Minibinder design against a PRD domain-containing protein from a Streptococcus species

Target sequence: MSRFHSPTIVNGETESSEVEETVKMTKIIQDITSIVRLYFSKEFDTESVYYYRFITHLKFFAQRIVSNTPFEGNEDDSLLDIIIKKYNKAYQCTEKIAEMIQKSYNFTLSDEEKMYLIIHVPRIMNASTK

Starting binder: QSFIEAALGEGFSIDAILRAAAEWDEEGQEEIEEMDEDDQIEARDRQMRGMRRLLRELLDELERRNQ

Predicted complex (target, then binder):
């Protein structure tokens, strides 16, 4: 037993690490949403269920980045290539997000995460009443 | 399979396929939101893998129709 009756100190490090992760996750989500707003020149409708679902998805994604636990989708079926031909603006937005994530967090966005963004972001931004 | 049938009924195209996949994913997300939070992470992962599989199935069907 390497530590004699000092579990609180270990939990303190865990709690400090959890705070750092939460701050990092919040920053990741803010950076992603800022890129989306820039590319679509719109604000989110923060009262919509689409916004809530998007933010919930981004929390799971940010957790993967902070924990360095990439989504394990490894089928090479060229599906993304087909999708980008139809959603070029959403593709460009997604590539900027991927560049920021790679540069700032040394994390490679999976094809599945890219497909989510390309498919859903235009629908979320079009659901805005403004 | 109902999403494949819906895409077929609306004039089968890449646009219809992408719309069907998004609608499928949105319906699945509604079900996930009713789960306990501890279950939602794995359920969301399965949903994302399912969306990719659905897109592949619909694109294969489109290709088959063009033959």
């Amino acid at each position: 037993m390497s530590r004699f009756h000092s579990p609180t100190i270990v939990n303190g490090e865990t709690e400090s690490s959890e705070v750092e992760e939460t701050v990092k996750m919040t920053k990741i989500i803010q950076d992603i949403t800022s890129i989306v707003r820039l590319y679509f020149s719109k604000e989110f409708d923060t009262e919509s269920v689409y916004y809530y679902r998007f933010i919930t998805h981004l929390k799971f994604f940010a957790q993967r980045i902070v924990s360095n636990t990439p989504f394990e989708g490894n089928e090479d079926d060229s599906l993304l290539d087909i999708i980008i031909k139809k959603y070029n603006k959403a593709y460009q937005c997604t590539e900027k997000i991927a560049e920021m994530i790679q540069k700032s967090y040394n994390f490679t966005l999976s094809d599945e995460e890219k497909m989510y963004l390309i498919i859903h972001v235009p629908r979320i931004m079009n659901a805005s009443t403004k | 399979q109902s999403f494949i049938e819906a895409a077929l009924g609306e004039g089968f195209s890449i646009d219809a396929i992408l719309r069907a996949a998004a609608e499928w994913d949105e319906e699945g997300q509604e079900e996930i939101e009713e789960m306990d939070e501890d279950d939602q992470i794995e359920a969301r992962d399965r949903q994302m893998r399912g969306m990719r599989r659905l897109l592949r199935e619909l694109l294969d069907e489109l290709e088959r129709r063009n033959q």

All structures and binding effects described here are computed, and none has been measured in the laboratory.

1. With M51D + L55Y, predicted binding is far weaker than for the starting design, which remains the template, the best design so far. Binder Met51 and Leu55, on the third helix, normally lie against target Tyr116 and Leu79. The variant cannot be placed reliably, so its contacts are unknown, but a carboxylate and a bulky ring plausibly suit this greasy surface poorly.

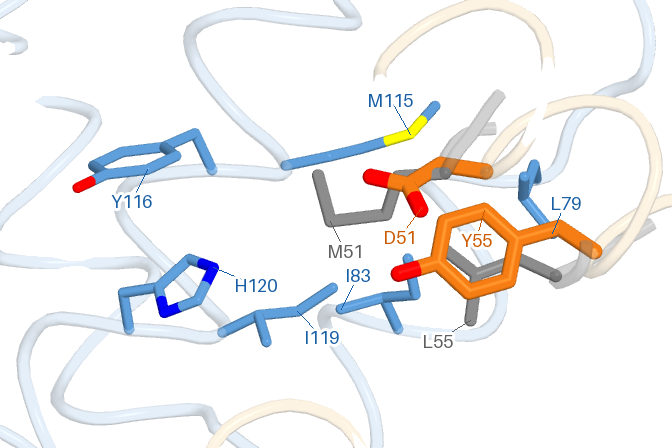
M51D + L55Y laid onto the earlier design's pose near target Leu79 and Tyr116, with old side chains gray, new ones orange and target residues blue. Throughout, dashed lines are the polar contacts of just the one model drawn; the description keeps to bonds found in a majority of the models.

2. Engineered into the template, L18I + D25L + R56W is predicted to loosen binding greatly. In the template, the second helix sets Leu18 against target Ile83, Lys86, Tyr87 and Ile119, and Asp25 hydrogen-bonds to target His120; binder Arg56 pairs with target Asp77. Again no trustworthy pose emerges, and the blame cannot be divided.

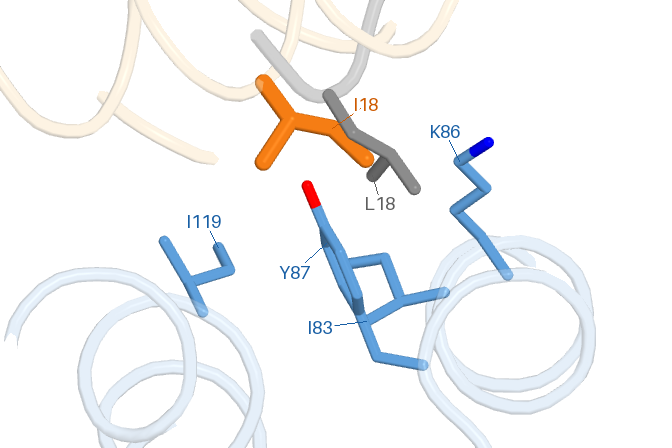
L18I beside target Ile83, Lys86, Tyr87 and Ile119.

3. With E23K + E33Q + R56Y in place, the binder is expected to underperform the template. Its Lys23 loses a faint contact with target Arg123. Neutral Gln33 gives up the salt bridge to target Arg53, and Tyr56 exchanges the one to target Asp77 for a glancing touch on Leu79. Losing acid opposite the target's arginines is a likely cost.

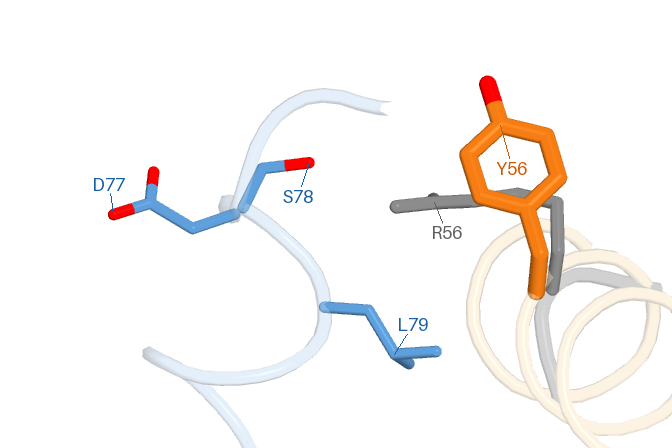
R56Y near target Asp77, Ser78 and Leu79.

4. The prediction for Q29E + I41L + M48L is essentially unchanged binding, and the template stays. Binder Glu29 only grazes target Arg53, where glutamine packed, while Leu41 keeps hold of target Phe60. Binder Leu48 retains target His57, Phe71 and Glu112 and trades Glu113 for Tyr116, so leucine seems a fair substitute for methionine here.

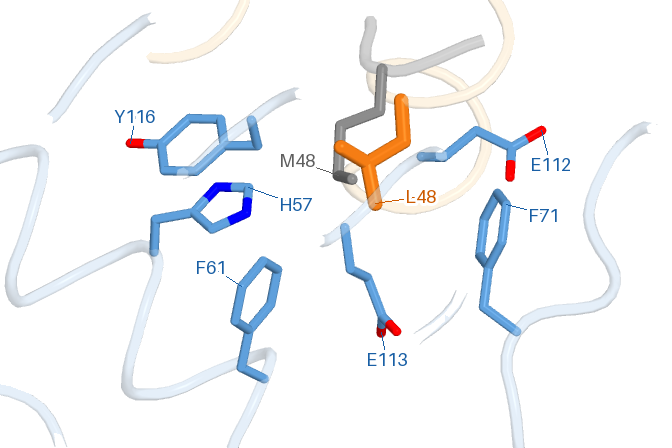
M48L among target His57, Phe71, Glu112, Glu113 and Tyr116.

5. Introducing E26K + E30V loosens binding in the model. The binder's glutamates formed salt bridges to target Arg123 and Arg53, respectively. Its Lys26 still lies on target Tyr50 but puts a positive charge close to Arg123, and Val30 hardly reaches Arg53. Charge repulsion is the most natural suspect.

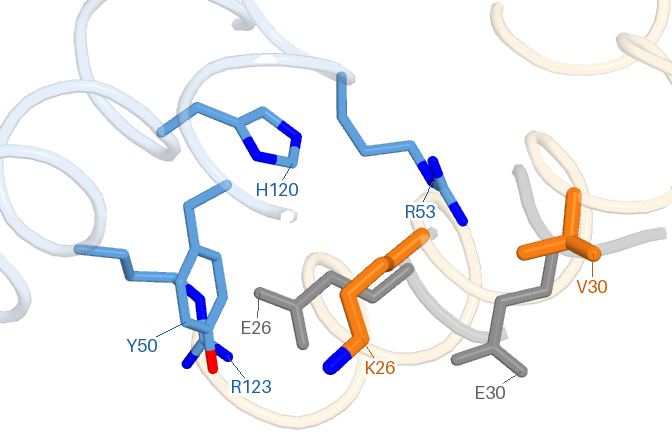
E26K + E30V facing target Tyr50, Arg53 and Arg123.

6. Carrying R19G + R44E, the binder is predicted to match the template, which is retained. Binder position 19 only skims target Arg123 with either residue. Binder Glu44 stays on target Phe60 and swaps arginine's contact with Tyr116 for a salt bridge to Arg64. Target His57 gains a hydrogen bond from binder Gln29 but loses Met48, and the exchanges appear to cancel.

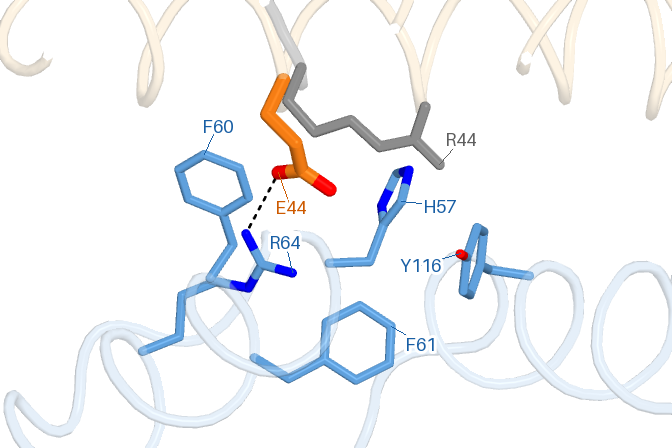
R44E near target Phe60, Arg64 and Tyr116.

7. For Q29N + M51L, computed binding is about the same, so neither mutation is kept. The shorter binder Asn29 no longer reaches target Arg53, suggesting that this contact matters little. Binder Leu51 rests on target Ile119 instead of Tyr116, remaining a hydrophobic residue on a hydrophobic surface.

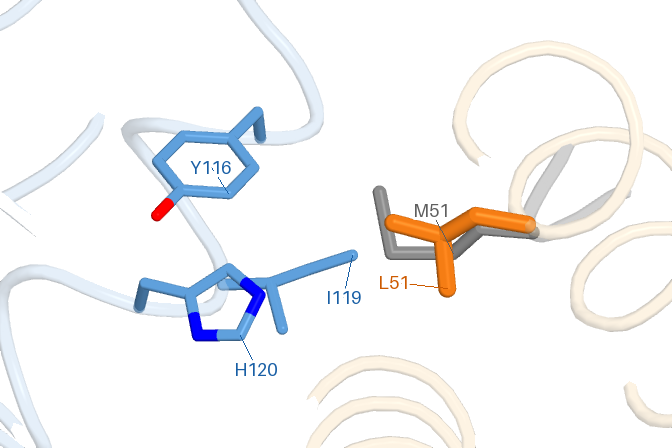
M51L beside target Tyr116, Ile119 and His120.

8. Built into the template, E26D + R56L + L59P is predicted to weaken binding. Binder Asp26 bridges both target Arg53 and Arg123, while Leu56 leaves target Asp77 for Leu79. Binder Pro59 keeps target Leu79 and shifts from Ile82 to Ile83. These contacts look reasonable, so I suspect the proline, which lacks the amide hydrogen needed within a helix.

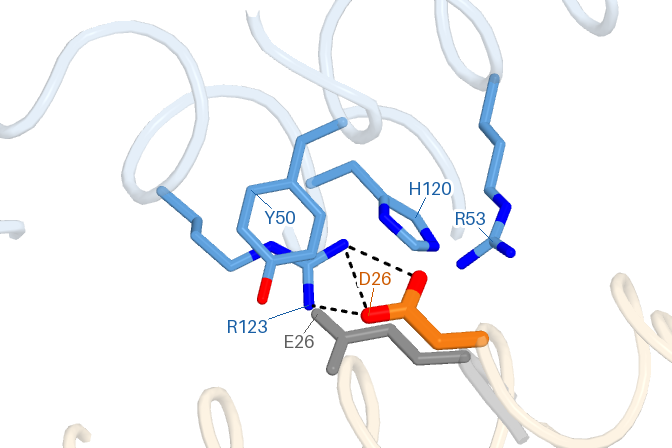
E26D near target Tyr50, Arg53 and Arg123.

9. With D15G + M48F + R52Y, the modelled binder falls behind the template. Its Gly15 loses the salt bridge to target Lys86, while Phe48 keeps methionine's partners and adds target Tyr116. Binder Tyr52 still lies on target Glu112 and Met115, but arginine's bridges to Asp111 and Glu112 and its hydrogen bond to the Glu75 backbone are gone. Extra aromatic packing probably cannot repay these polar losses.

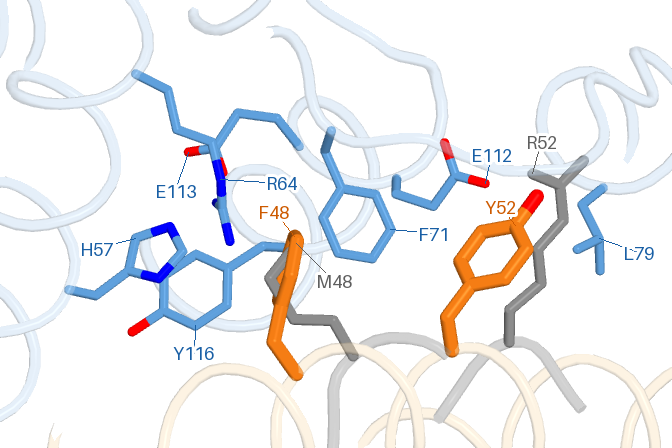
M48F + R52Y near target Phe71, Leu79, Glu112 and Tyr116.

10. D25F + E26Q + I41W gives weaker predicted binding. Binder Phe25 covers target Tyr116 and His120 but cannot make aspartate's hydrogen bond. Binder Gln26 replaces the salt bridge to target Arg123 with hydrogen bonds to Arg53, and Trp41 spreads from target Phe60 onto Gln63 and Arg64. Binder Leu18 and Ala22 also lose contacts, hinting that the added bulk unsettles the second helix.

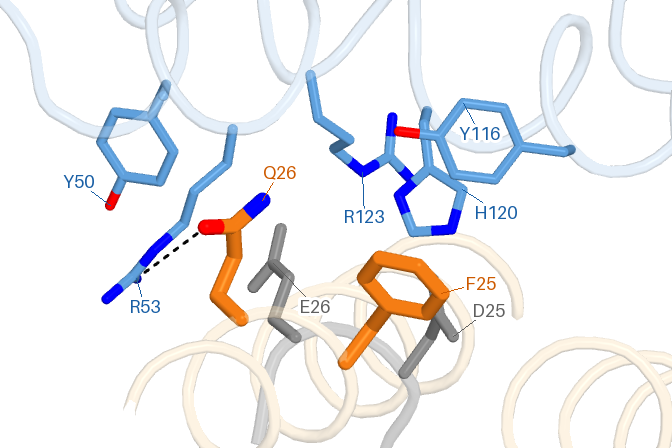
D25F + E26Q beside target Arg53, Tyr116, His120 and Arg123.

11. Added to the template, R19F + E30Y is expected to loosen binding. Binder Phe19 remains at the fringe of target Arg123, and Tyr30 meets target Arg53 with a hydrogen bond instead of a salt bridge. The second helix gains contacts elsewhere, while binder Ile41 lifts off target Phe60. The contacts offer no clear explanation.

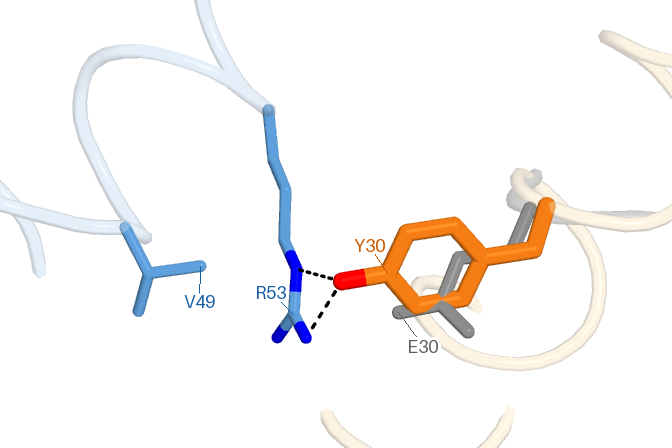
E30Y near target Val49 and Arg53, with the old binder laid onto the new pose.

12. With R19Y + M48W in place, the binder is predicted to trail the template. Its Tyr19 scarcely meets target Arg123. Binder Trp48 hydrogen-bonds to target Glu112 and reaches Met115 and Tyr116, but leaves His57 and Glu113, and neighboring binder Met51 comes off Tyr116. The indole may be crowding the site.

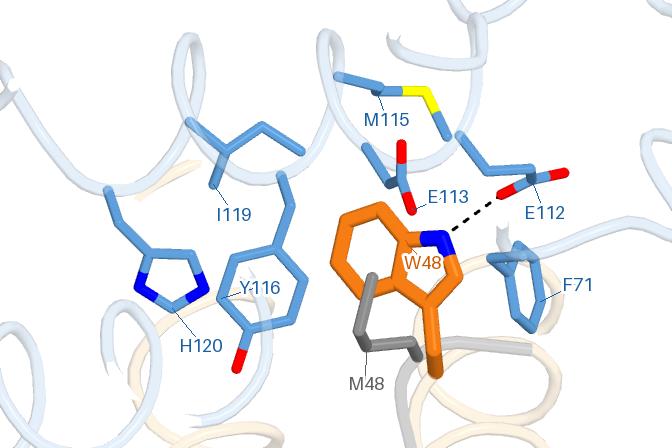
M48W among target Phe71, Glu112, Met115 and Tyr116.

13. For D25K + E26Y + R49K, the model calls binding weaker. Binder Lys25 abandons target His120 for Tyr116. Binder Tyr26 finds target Arg53, Tyr116 and His120 but loses the bridge to Arg123, while Lys49 lies on target Phe71 as arginine did. Binder Glu23 picks up Arg123 and Glu30 releases Arg53. Stripping two acids from opposite a basic surface probably hurts.

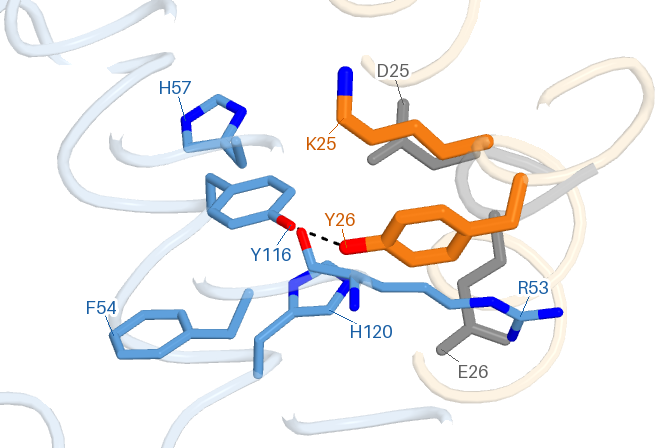
D25K + E26Y near target Arg53, Tyr116 and His120, with the old binder laid onto the new pose.

14. Engineered into the template, E30I + R52K is predicted to tighten binding, and this variant becomes the new template. Binder Ile30 only brushes target Arg53, so the salt bridge from this position is evidently dispensable. Binder Lys52 keeps target Glu112 and Met115, lets go of Asp111 and Glu75, and hydrogen-bonds to the side chain and backbone of Asn74. Lysine may fit this loop better while preserving the charge, though neither mutation is tested alone.

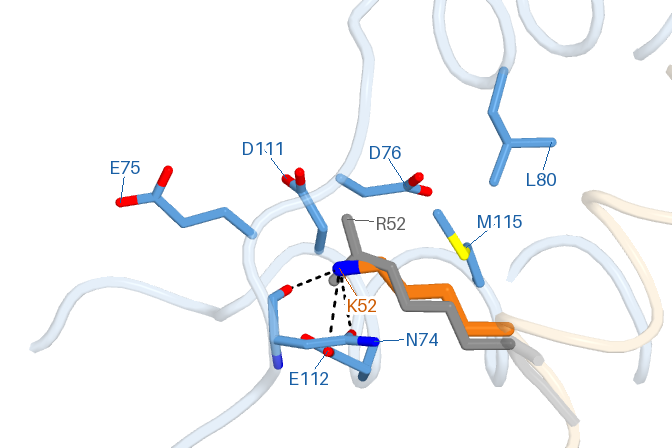
R52K near target Asn74, Glu75, Asp111, Glu112 and Met115.

15. With M48L + M51I + R56H, the binder is expected to outbind the template, and all three mutations are carried forward. Its Leu48 sits on target Phe71, Glu112 and Tyr116, leaving His57 and Glu113, and Ile51 keeps target Tyr116 and Ile119. Binder His56 stays on target Leu79 without the bridge to Asp77, and Ala22 gains target Ile119. Branched side chains may pack with less loss of freedom than methionines, but M48L was also in the neutral round 4, and the credit cannot be assigned.

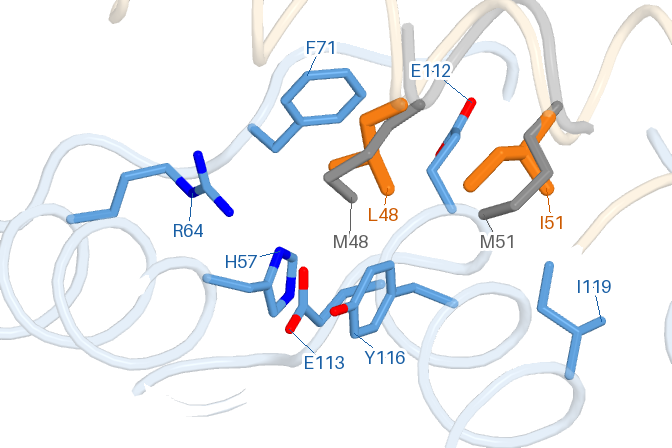
M48L + M51I against target Phe71, Glu112, Tyr116 and Ile119.

16. The computed verdict on D25Y + E26D + I41L is weaker binding. Binder Tyr25 lies on target Tyr116 and His120 but sends its hydrogen bond to His57. Binder Asp26 leaves target Tyr50, bridging Arg53 and hydrogen-bonding to His120. Binder Leu41 makes only marginal contact with target Phe60, and Leu48 loses Tyr116. The new ring may be intruding on the third helix's packing.

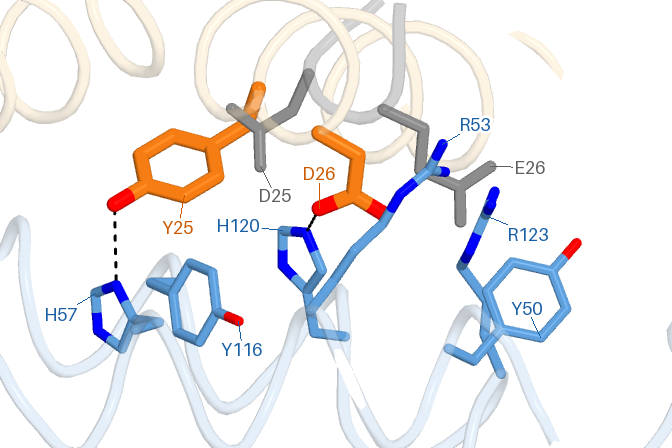
D25Y + E26D near target Arg53, His57, Tyr116 and His120.

17. Introducing I14L + E26D + I51F roughly preserves predicted binding, and the template stands. Binder Leu14 adds target Ile82 to Lys86, and Phe51 adds target Met115 to Tyr116 and Ile119. Binder Asp26 bridges target Arg53 and Arg123, perhaps compensating as binder Glu33 releases Arg53. Since E26D is tolerated here, its companions are the likelier culprits in rounds 8 and 16.

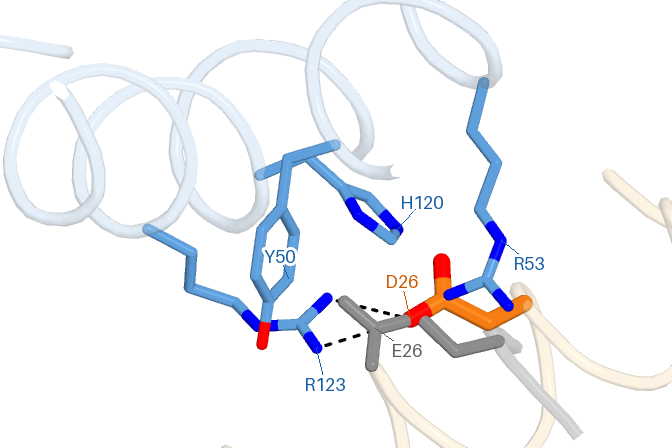
E26D facing target Tyr50, Arg53, His120 and Arg123.

18. With E33L + I41L in place, the modelled binder falls far short of the template. Its Leu33 rests on target Thr56 and forfeits the salt bridge to Arg53, while Leu41 still packs against target Phe60. I41L was tolerated in round 4, so suspicion falls on E33L. With binder Glu30 already replaced, it may leave Arg53 without an acidic partner.

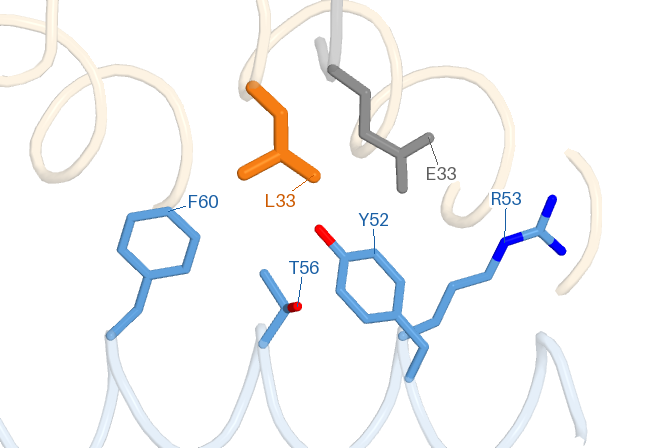
E33L near target Tyr52, Arg53, Thr56 and Phe60.

The best design comes from round 15 and carries E30I + M48L + M51I + R52K + R56H. It has a confidently modelled interface and is predicted to bind far better than the starting design.

Final binder: QSFIEAALGEGFSIDAILRAAAEWDEEGQIEIEEMDEDDQIEARDRQLRGIKRLLHELLDELERRNQ

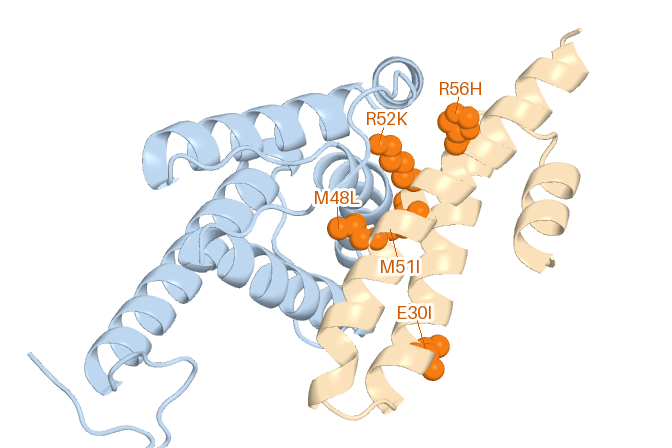
The final complex, with the target pale blue, the binder pale orange and side chains that differ from the start as orange spheres.

The predictions favor a hydrophobic stripe along the binder's third helix: Ile41 on target Phe60, Leu48 on Phe71 and Tyr116, Ile51 on Tyr116 and Ile119, and Leu55 and Leu59 around Leu79. Position 51 also appears to accept leucine or phenylalanine. On the second helix, binder Ile14, Leu18 and Ala22 extend the packing to target Lys86, Tyr87 and Ile119.

Around this stripe, the models favor complementary polar groups. Binder Asp25 hydrogen-bonds to target His120, and every variant replacing it fares worse. Target Arg53 seems to need an acid, supplied by binder Glu33, and position 26 also does best with an acid. Binder Glu23 and Asp45 pair with target Arg123 and Arg64. Binder position 52 favors a positive charge, lysine in the final design, between target Asn74 and Glu112. The salt bridges from positions 30 and 56 appear expendable.

The predictions discourage lysine at binder positions 25 and 26, loss of the acid at 33, aromatic rings at 25 or 48, aspartate at 51 combined with tyrosine at 55, and proline within the third helix. Every round changes several residues at once, so these single-position preferences remain inferences.